Nanobody design against a Prevotellaceae Sel1 repeat protein

A tryptophan on a helix marked the chosen site on the target, a Sel1 repeat family protein from Prevotellaceae. It shared the surface with a phenylalanine and several charged side chains. The binder was a 113-residue nanobody (VHH), and a script proposed each candidate by changing the working design, meaning the best design up to that point. Every structure and every effect on binding came from computer prediction, and none was measured.

Target sequence: MKNLWRTFFGFSDNGADETFAQALERAKHLLEINNYEDACRVLKYAEKYGNAEGMYQYGWCCWRGTGVVEDAVKAVRLWQKAASMGYQPAIRRCESIKDFIASIQ

Starting nanobody: EVQLVESGGGVVQPGGSLRLSCVASRIISSLRFVAWYRQTPGNQRDWLATILTDGRTYYADSVKGRFTVSRDNAKNTVYLQMNSLRPEDTALYYCRDLDYDYWGQGTLVTVSS

The two are predicted to dock like this:
Amino acid sequence: MKNLWRTFFGFSDNGADETFAQALERAKHLLEINNYEDACRVLKYAEKYGNAEGMYQYGWCCWRGTGVVEDAVKAVRLWQKAASMGYQPAIRRCESIKDFIASIQ
Amino acid sequence: EVQLVESGGGVVQPGGSLRLSCVASRIISSLRFVAWYRQTPGNQRDWLATILTDGRTYYADSVKGRFTVSRDNAKNTVYLQMNSLRPEDTALYYCRDLDYDYWGQGTLVTVSS
């Protein structure tokens, strides 16, 4: 077994390691079909891999409590990180709820 | 399609009280994070209060101590209790679903003698 370490679920070796960007596309499809648990198994690593879109998507999972326990504060933190990286949907989300964000400081 | 309905607005004298209601109509299976706003002509909507699923509440300084937001999860309803009303509280009041960014049509509150 090369490298001996696999990322869990969905990062299987088919002759090469899957990138996080590739795994993210699968996670987005899993969200579309309401398979939140499997989506979140990928999305929870978005911050580790510095992927702003993944952080944005995982933030929604935390906000709604889909595939993870509901955590509005964590959702805001993830969206703020994605926004600081220039991810436009996160910037718009943070602006849309800026009063809520200020209120939970 | 309208997904939120506000009610309970009306005319009240200064110092009076009103209770507003926000009810999800059909597509929203349960209200989660709900905020109240108000708007006067020519101005942006001002945030007043937010209530979370677990009942935690947050208020703008302008309404702390006078307004109370609450919820009845069994009825899928959020309330805004407004006490010690003043003429400057005259506005169109909206509830907003922060999950899906839905707004109600608004309910008018007029505070005048």
């Amino acid at each position: 077994m090369k490298n001996l370490w696999r990322t869990f679920f969905g990062f299987s070796d088919n002759g090469a390691d899957e990138t996080f960007a590739q795994a993210l596309e699968r996670a987005k499809h899993l969200l579309e079909i309401n398979n939140y648990e499997d989506a979140c198994r990928v999305l929870k690593y978005a911050e580790k891999y510095g992927n702003a879109e993944g952080m944005y998507q995982y933030g929604w999972c935390c906000w709604r409590g889909t595939g993870v326990v509901e955590d509005a504060v964590k959702a805001v933190r993830l969206w703020q990180k994605a926004a600081s990286m220039g991810y436009q949907p996160a910037i718009r989300r943070c602006e849309s709820i800026k009063d809520f964000i200020a209120s939970i400081q | 399609e309208v997904q939120l309905v506000e009610s309970g607005g009306g005319v009240v004298q200064p110092g009076g009280s009103l209770r507003l209601s926000c009810v999800a109509s059909r597509i929203i299976s349960s209200l989660r994070f709900v905020a109240w706003y108000r708007q006067t002509p020519g101005n942006q909507r001002d945030w007043l209060a937010t209530i979370l699923t677990d009942g935690r509440t947050y208020y703008a300084d302008s309404v702390k101590g006078r307004f109370t937001v609450s919820r009845d999860n069994a009825k899928n309803t959020v309330y805004l209790q407004m006490n010690s009303l003043r003429p400057e509280d005259t506005a169109l009041y909206y509830c907003r679903d922060l999950d899906y960014d839905y707004w109600g049509q608004g309910t008018l509150v007029t505070v005048s003698s």

Numbering is sequential along each chain and follows no antibody scheme.

The first candidate was F33L + R96K. Binder F33, in CDR1, lay against target W63, E70 and A72, while R96, in CDR3, hydrogen-bonded to the backbone and side chain of target S96. The predicted verdict was neutral for binding, and the working design stayed as it was. L33 touched only W63, and K96 kept only the backbone bond. New interactions may have compensated: binder Y37 hydrogen-bonded to target D99, and binder D101 formed a salt bridge with target R93 and a hydrogen bond with target S96.

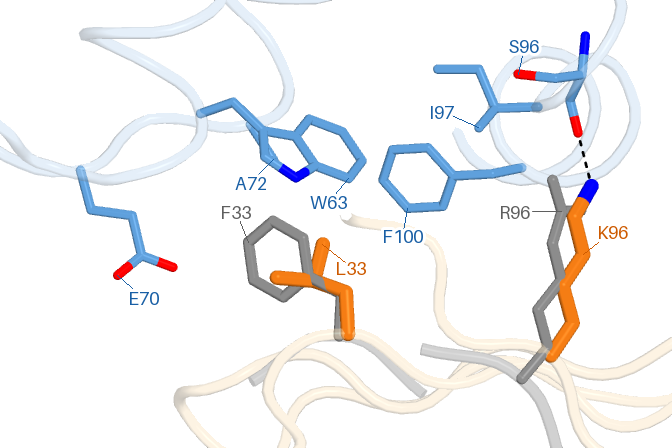
F33L + R96K near target W63, E70, A72 and S96, with old side chains gray, new ones orange and target residues blue. The close-ups each come from a single predicted structure, whose polar contacts are dashed; the discussion ignores those that don't recur across predictions.

L98D changed a CDR3 leucine that rested on target W63 and F100 and hydrogen-bonded through its backbone to target R93. The variant was predicted to be strongly affinity-lowering. No reliable bound arrangement emerged. A carboxylate between aromatic rings would probably give up its surrounding water for little return.

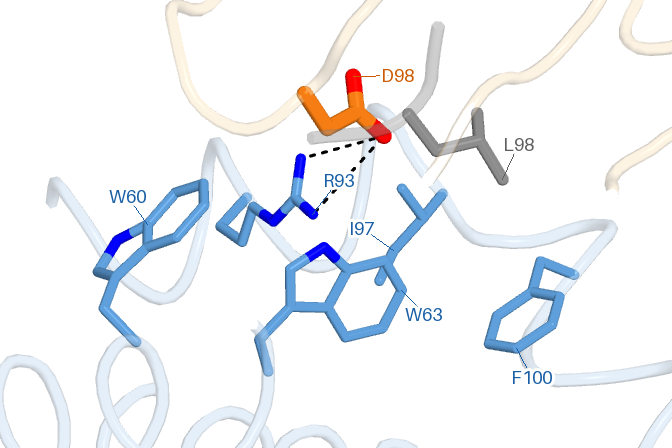
L98D with target W63, R93, I97 and F100.

F33W enlarged the CDR1 ring that met target W63, E70 and A72. The change was computed to be very unfavorable for binding. The nanobody could not be placed with confidence, perhaps because a space that accepted phenylalanine or leucine was too tight for an indole.

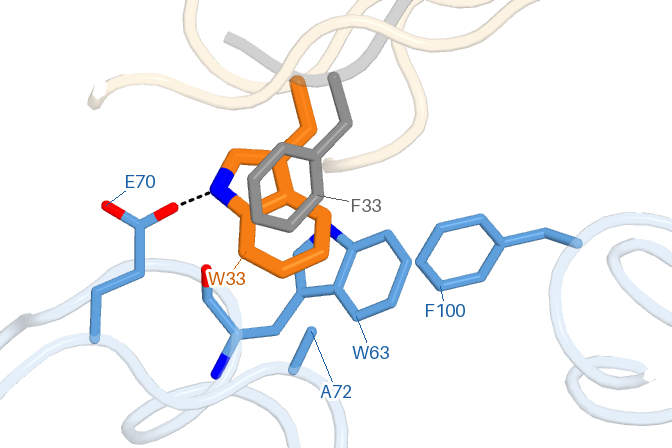
F33W beside target W63, E70 and A72.

In Y58D + Y100F, the CDR2 tyrosine Y58 had covered target F100, S103 and I104, whereas binder Y100 in CDR3 had only grazed target R64. By prediction, this pair might well bind far less tightly than the working design. Its position on the target was uncertain. Trading an aromatic face for a charge beside hydrophobic residues seemed the likelier cause, although neither change was tried alone.

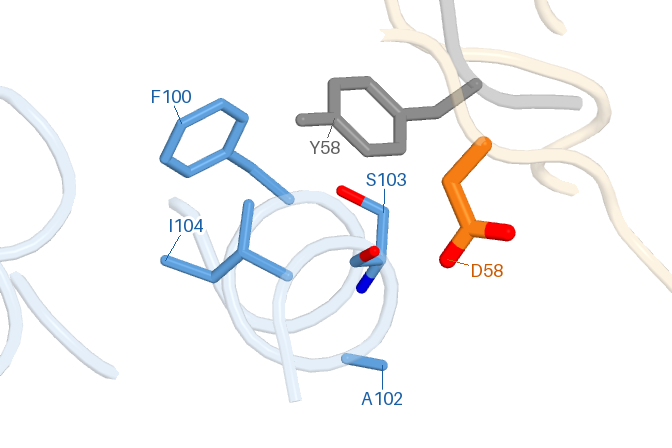
Y58D next to target F100, S103 and I104.

T57A + D101G shortened two side chains. Binder T57 in CDR2 had no lasting contact with the target, and D101 in CDR3 just brushed target S96. Checked in silico, the pair looked like a large upgrade, and it became the working design. Neither new residue made a persistent contact, but framework Y37 gained a hydrogen bond to target D99. That bond had also appeared in the neutral first candidate, so the contacts did not explain the gain. Glycine may have let CDR3 settle better, but the credit could not be assigned to either change.

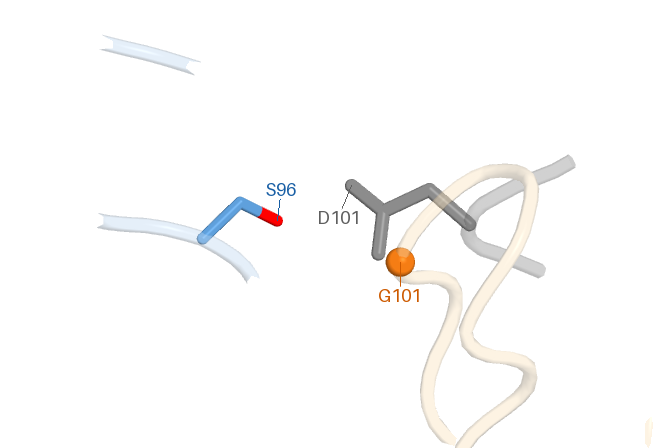
D101G near target S96.

L52V trimmed a CDR2 leucine that leaned on target F100. The computed verdict was strongly destabilizing for binding. No dependable complex was obtained. Valine is also hydrophobic, but it is shorter and branches nearer the backbone, so it may have failed to reach the ring.

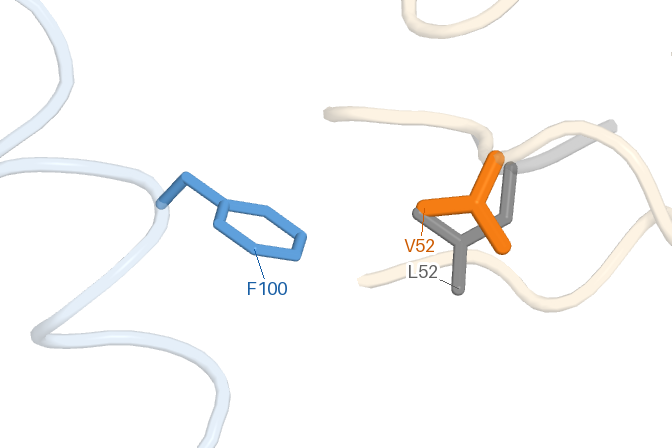
L52V beside target F100.

D99V replaced the binder's CDR3 aspartate, whose side chain hydrogen-bonded to target W63 and whose backbone bonded to target R93. The prediction classed it as sharply affinity-lowering. The binding geometry was left unresolved. A valine side chain cannot accept a hydrogen bond from the indole NH, which suggested that this polar contact mattered.

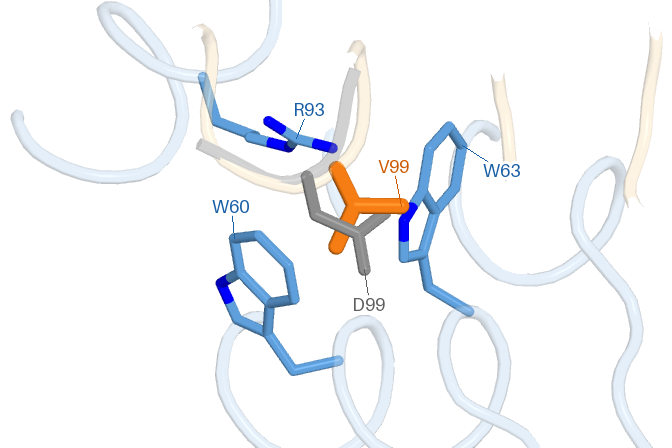
D99V laid onto the earlier design's pose, with target W60, W63 and R93.

D54N removed the charge from a CDR2 residue that had no regular contact with the target. It was predicted to be favorable for binding and was carried forward. N54 lightly touched target E70, while binder Y58 lost its contact with target S103. A plausible reason was that the amide relieved repulsion from E70 while keeping roughly the shape of aspartate.

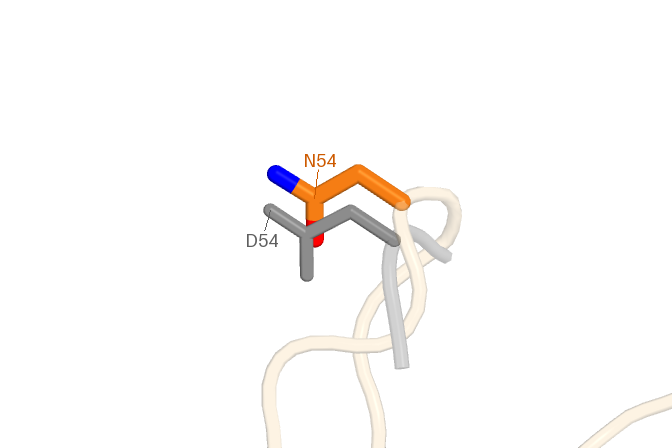
D54N, with no target residue close enough to be drawn.

Next came R32K + T50V. Binder R32 in CDR1 hydrogen-bonded to the backbone of target W63 and R64, lay along R64 and formed a salt bridge with target E70. T50 in CDR2 touched target F100. As modelled, the variant might well bind much less tightly than the working design. V50 still met F100, but K32 held no stable contact. Binder Y37 came away from target D99, although binder D99 gained a salt bridge with target R64. Losing the arginine's network probably hurt, but a contribution from T50V could not be excluded.

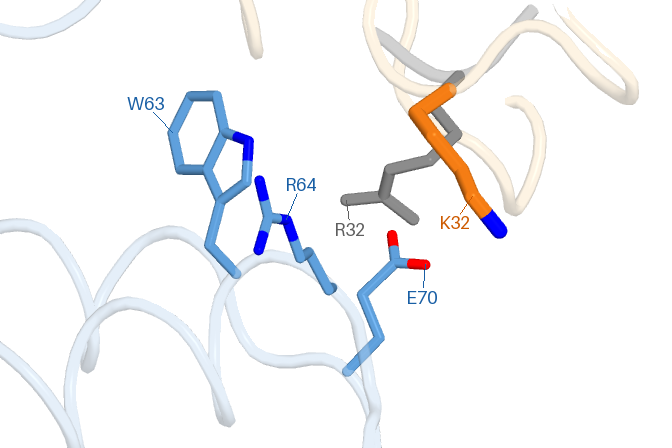
R32K with target W63, R64 and E70.

T50I + L98R altered two binder residues that touched target F100, of which L98 also met target W63 and R93. In silico, it looked like a major downgrade. There was no trustworthy pose to inspect. As with L98D, a charge in the aromatic patch was a reasonable suspect, though the bulkier isoleucine might also have crowded F100.

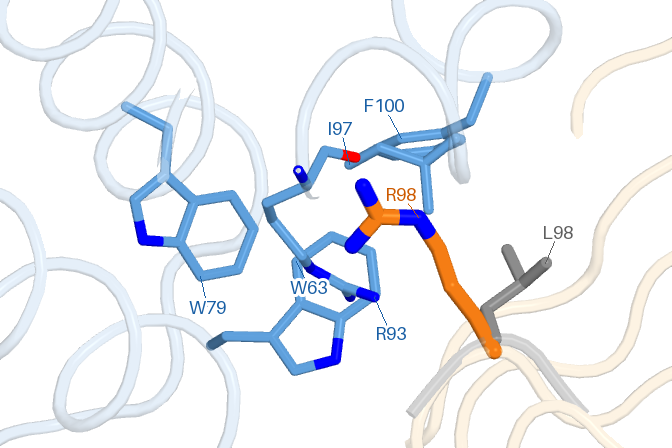
L98R laid onto the earlier design's pose, among target W63, R93, I97 and F100.

R32I put a branched hydrocarbon in place of the arginine that engaged target W63, R64 and E70. The modelled verdict was heavily destabilizing for binding. The nanobody found no convincing placement. Isoleucine offers no side-chain hydrogen bonds and may have been too short to lie along R64.

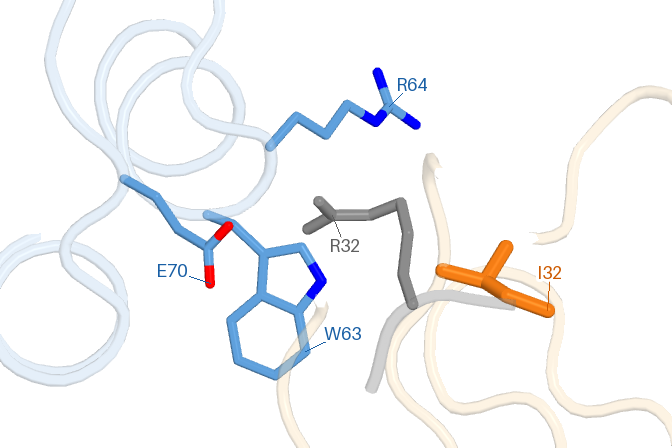
R32I near target W63, R64 and E70.

T53N changed a CDR2 threonine that hydrogen-bonded to target E70. The variant was computed to be markedly affinity-lowering. N53 kept a bond to E70, but binder R32 lost its bond to the backbone of target W63, and binder L98 no longer lay against that tryptophan. The asparagine may have preserved the local contact at the cost of shifting the other loops.

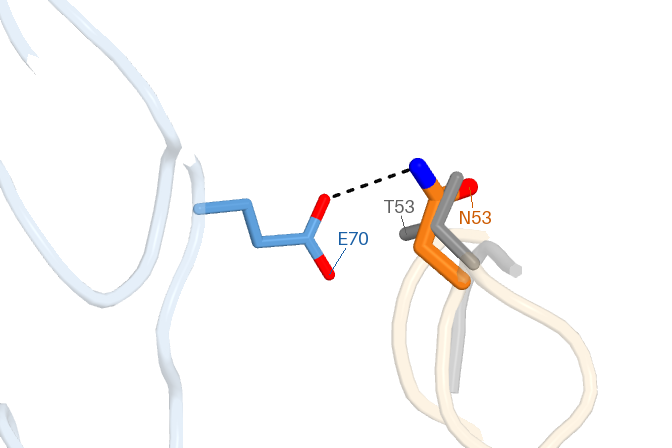
T53N beside target E70.

R96S + D99G cut back two polar CDR3 side chains, which had hydrogen-bonded to target S96 and W63 respectively. The combination was predicted to be highly unfavorable for binding. It gave no credible complex. Both anchors were presumably lost, and the result agreed with D99V, but the cost of R96S itself remained unknown.

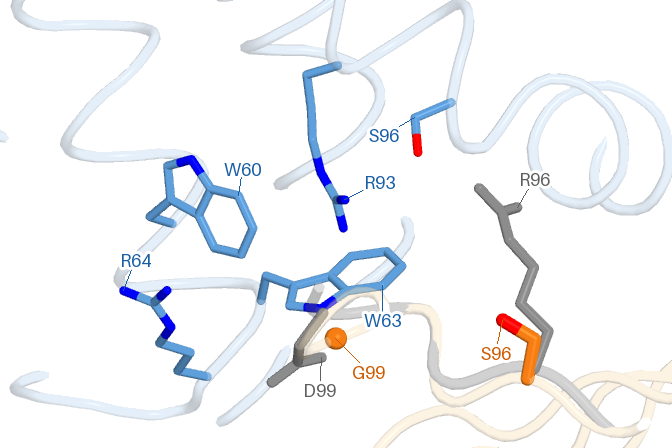
R96S + D99G laid onto the earlier design's pose, with target W60, W63, R64, R93 and S96.

F33H placed a smaller, polar ring where phenylalanine had contacted target W63, E70 and A72. Taken alone, the change might well tighten binding, according to the prediction, and it joined the working design. H33 stayed against W63 and E70 and added a hydrogen bond to the W63 backbone. Binder L52 reached target A72, and binder D99 gained contact with target W60 and a salt bridge with target R64, while binder T53 lost its bond to E70. Histidine probably suited the position because it combined a compact flat ring with a hydrogen-bond donor, which neither leucine nor the bulky tryptophan did.

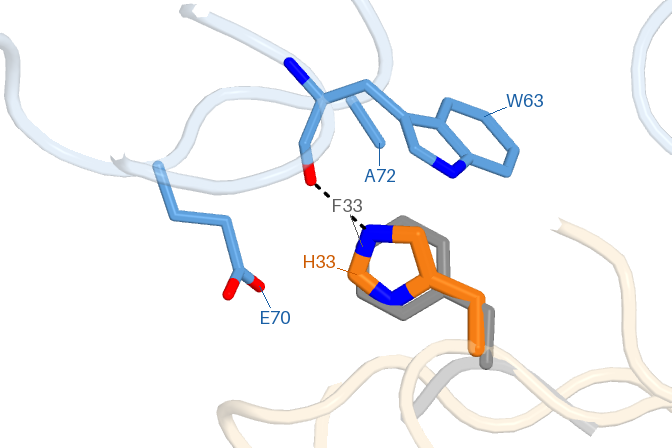
F33H with target W63, E70 and A72.

L52N introduced an amide at the CDR2 position that now spanned target A72 and F100. The computational check pointed to a severe downgrade. N52 only skimmed target E70 and A72 and no longer met F100. Binder H33 gained a hydrogen bond to E70 and binder L98 reached target I97, but these apparently could not replace the lost hydrophobic contact.

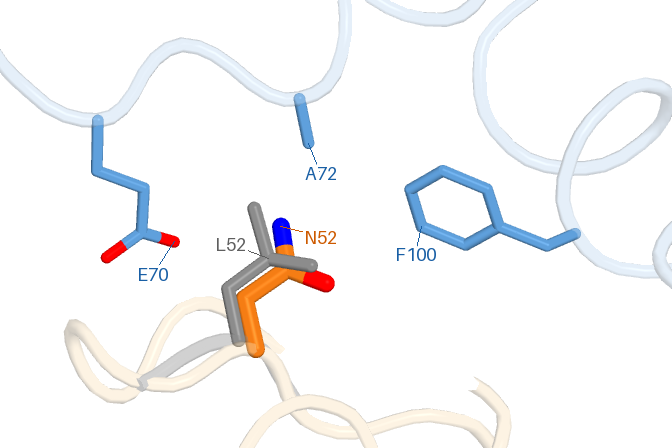
L52N near target E70, A72 and F100.

R32Y replaced an arginine that, in the current working design, lay against target R64 with the two positive charges close together. The predicted verdict was neutral for binding, and R32 was retained. Y32 also lay against R64, and binder T53 regained its bond to target E70. A long side chain with a flat, polar end seemed sufficient here, something lysine and isoleucine lack. Those two had been tried before F33H, however, when R32 had a different set of contacts.

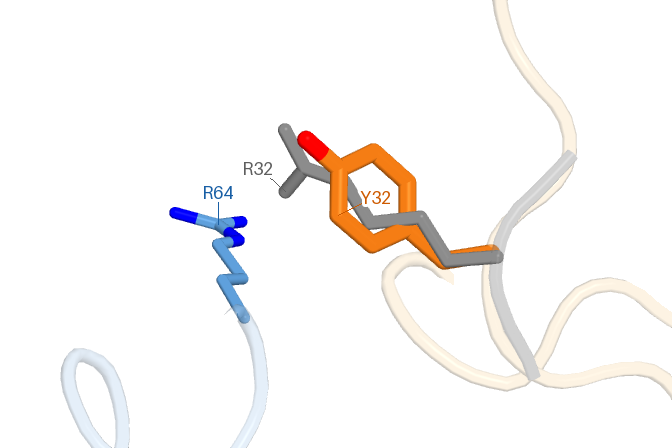
R32Y beside target R64.

L98T + Y100H changed CDR3, where L98 rested on target W63 and bonded through its backbone to target R93, and Y100 made glancing contact with target R64. The variant was predicted to lower affinity greatly. T98 kept the backbone bond but lost W63, H100 had no consistent partner, and binder Y37 parted from target D99. The loss of leucine's hydrophobic bulk would fit the other results at position 98, though Y100H may have contributed.

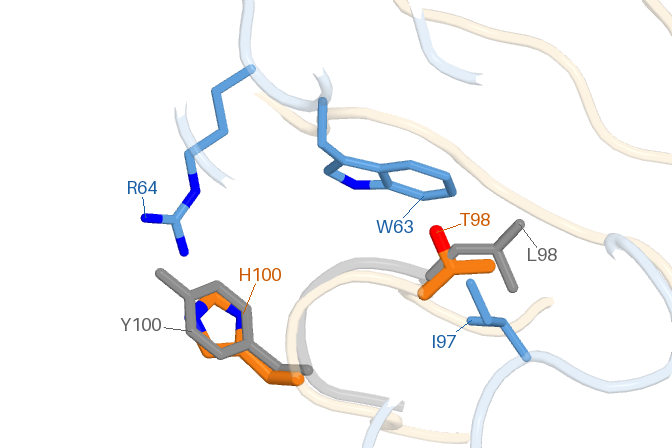
L98T + Y100H with target W63, R64 and I97.

L52P put proline in place of the leucine lying across target A72 and F100. It was computed to be very unfavorable for binding. P52 made only a faint contact with target E70, while the backbone of binder N54 bonded to E70 and binder L98 touched target I97. Proline probably lacked the reach for F100 and may also have distorted CDR2.

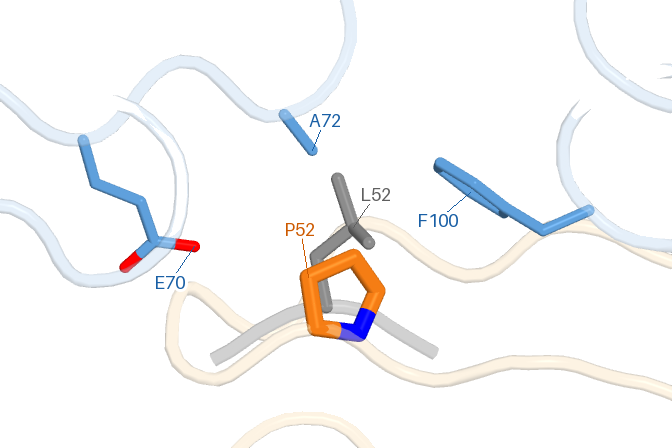
L52P beside target E70, A72 and F100.

L52T exchanged the same leucine, with its contacts to target A72 and F100, for a small hydroxyl-bearing residue. The prediction was that it might well bind less tightly than the working design, a clear loss but not a large one. T52 merely brushed target E70. Like the other replacements, it seemed unable to fill the space against F100, although the contacts did not show why its penalty was milder.

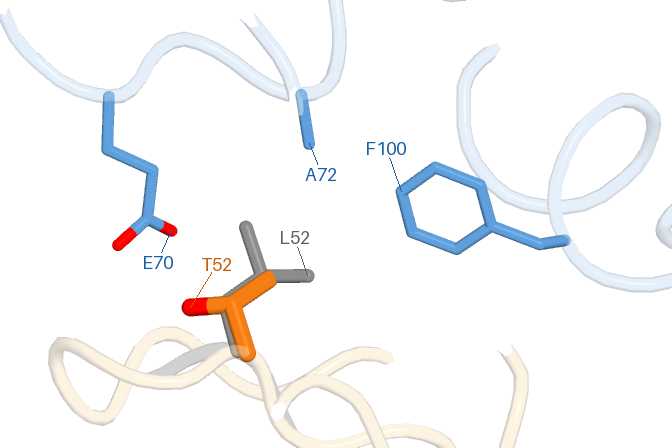
L52T with target E70, A72 and F100.

The best design overall carried F33H + D54N + T57A + D101G. It was predicted to bind far better than the starting nanobody, and its interface was modelled with confidence.

Final sequence: EVQLVESGGGVVQPGGSLRLSCVASRIISSLRHVAWYRQTPGNQRDWLATILTNGRAYYADSVKGRFTVSRDNAKNTVYLQMNSLRPEDTALYYCRDLDYGYWGQGTLVTVSS

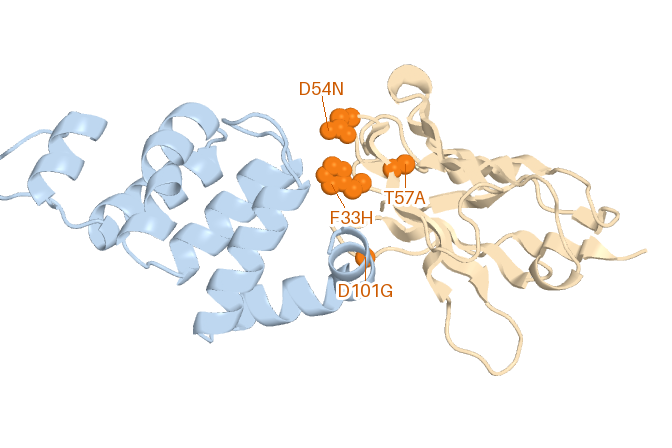
The whole final complex, with the target pale blue, the binder pale orange and the side chains that differ from the start shown as orange spheres.

Overall, the predictions favored hydrophobic cover for target W63 and F100, surrounded by well-placed polar groups. Binder L98 lay on W63, and binder T50, L52 and Y58 gathered around F100. Leucine at 52 outperformed valine, asparagine, proline and threonine, and every candidate that replaced L98 or Y58 fared much worse, though some of those carried a second change. Framework Y37 and W47 extended the interface to target D99, with W47 also touching target S103.

Among the binder's polar positions, the predictions favored histidine at 33, bonded to the backbone of target W63, and aspartate at 99, bonded to the W63 side chain and paired with target R64. Position 32 accepted arginine or tyrosine against R64. Near target E70, threonine was preferred to asparagine at 53, and asparagine to aspartate at 54. Arginine at 96 held target S96, with lysine tolerated in one paired change, and the small residues A57 and G101 were favored as a pair. The changes to avoid, on these predictions, were charges in the aromatic patch, short or polar side chains at 52, an oversized ring at 33, isoleucine at 32 and removal of the carboxylate at 99.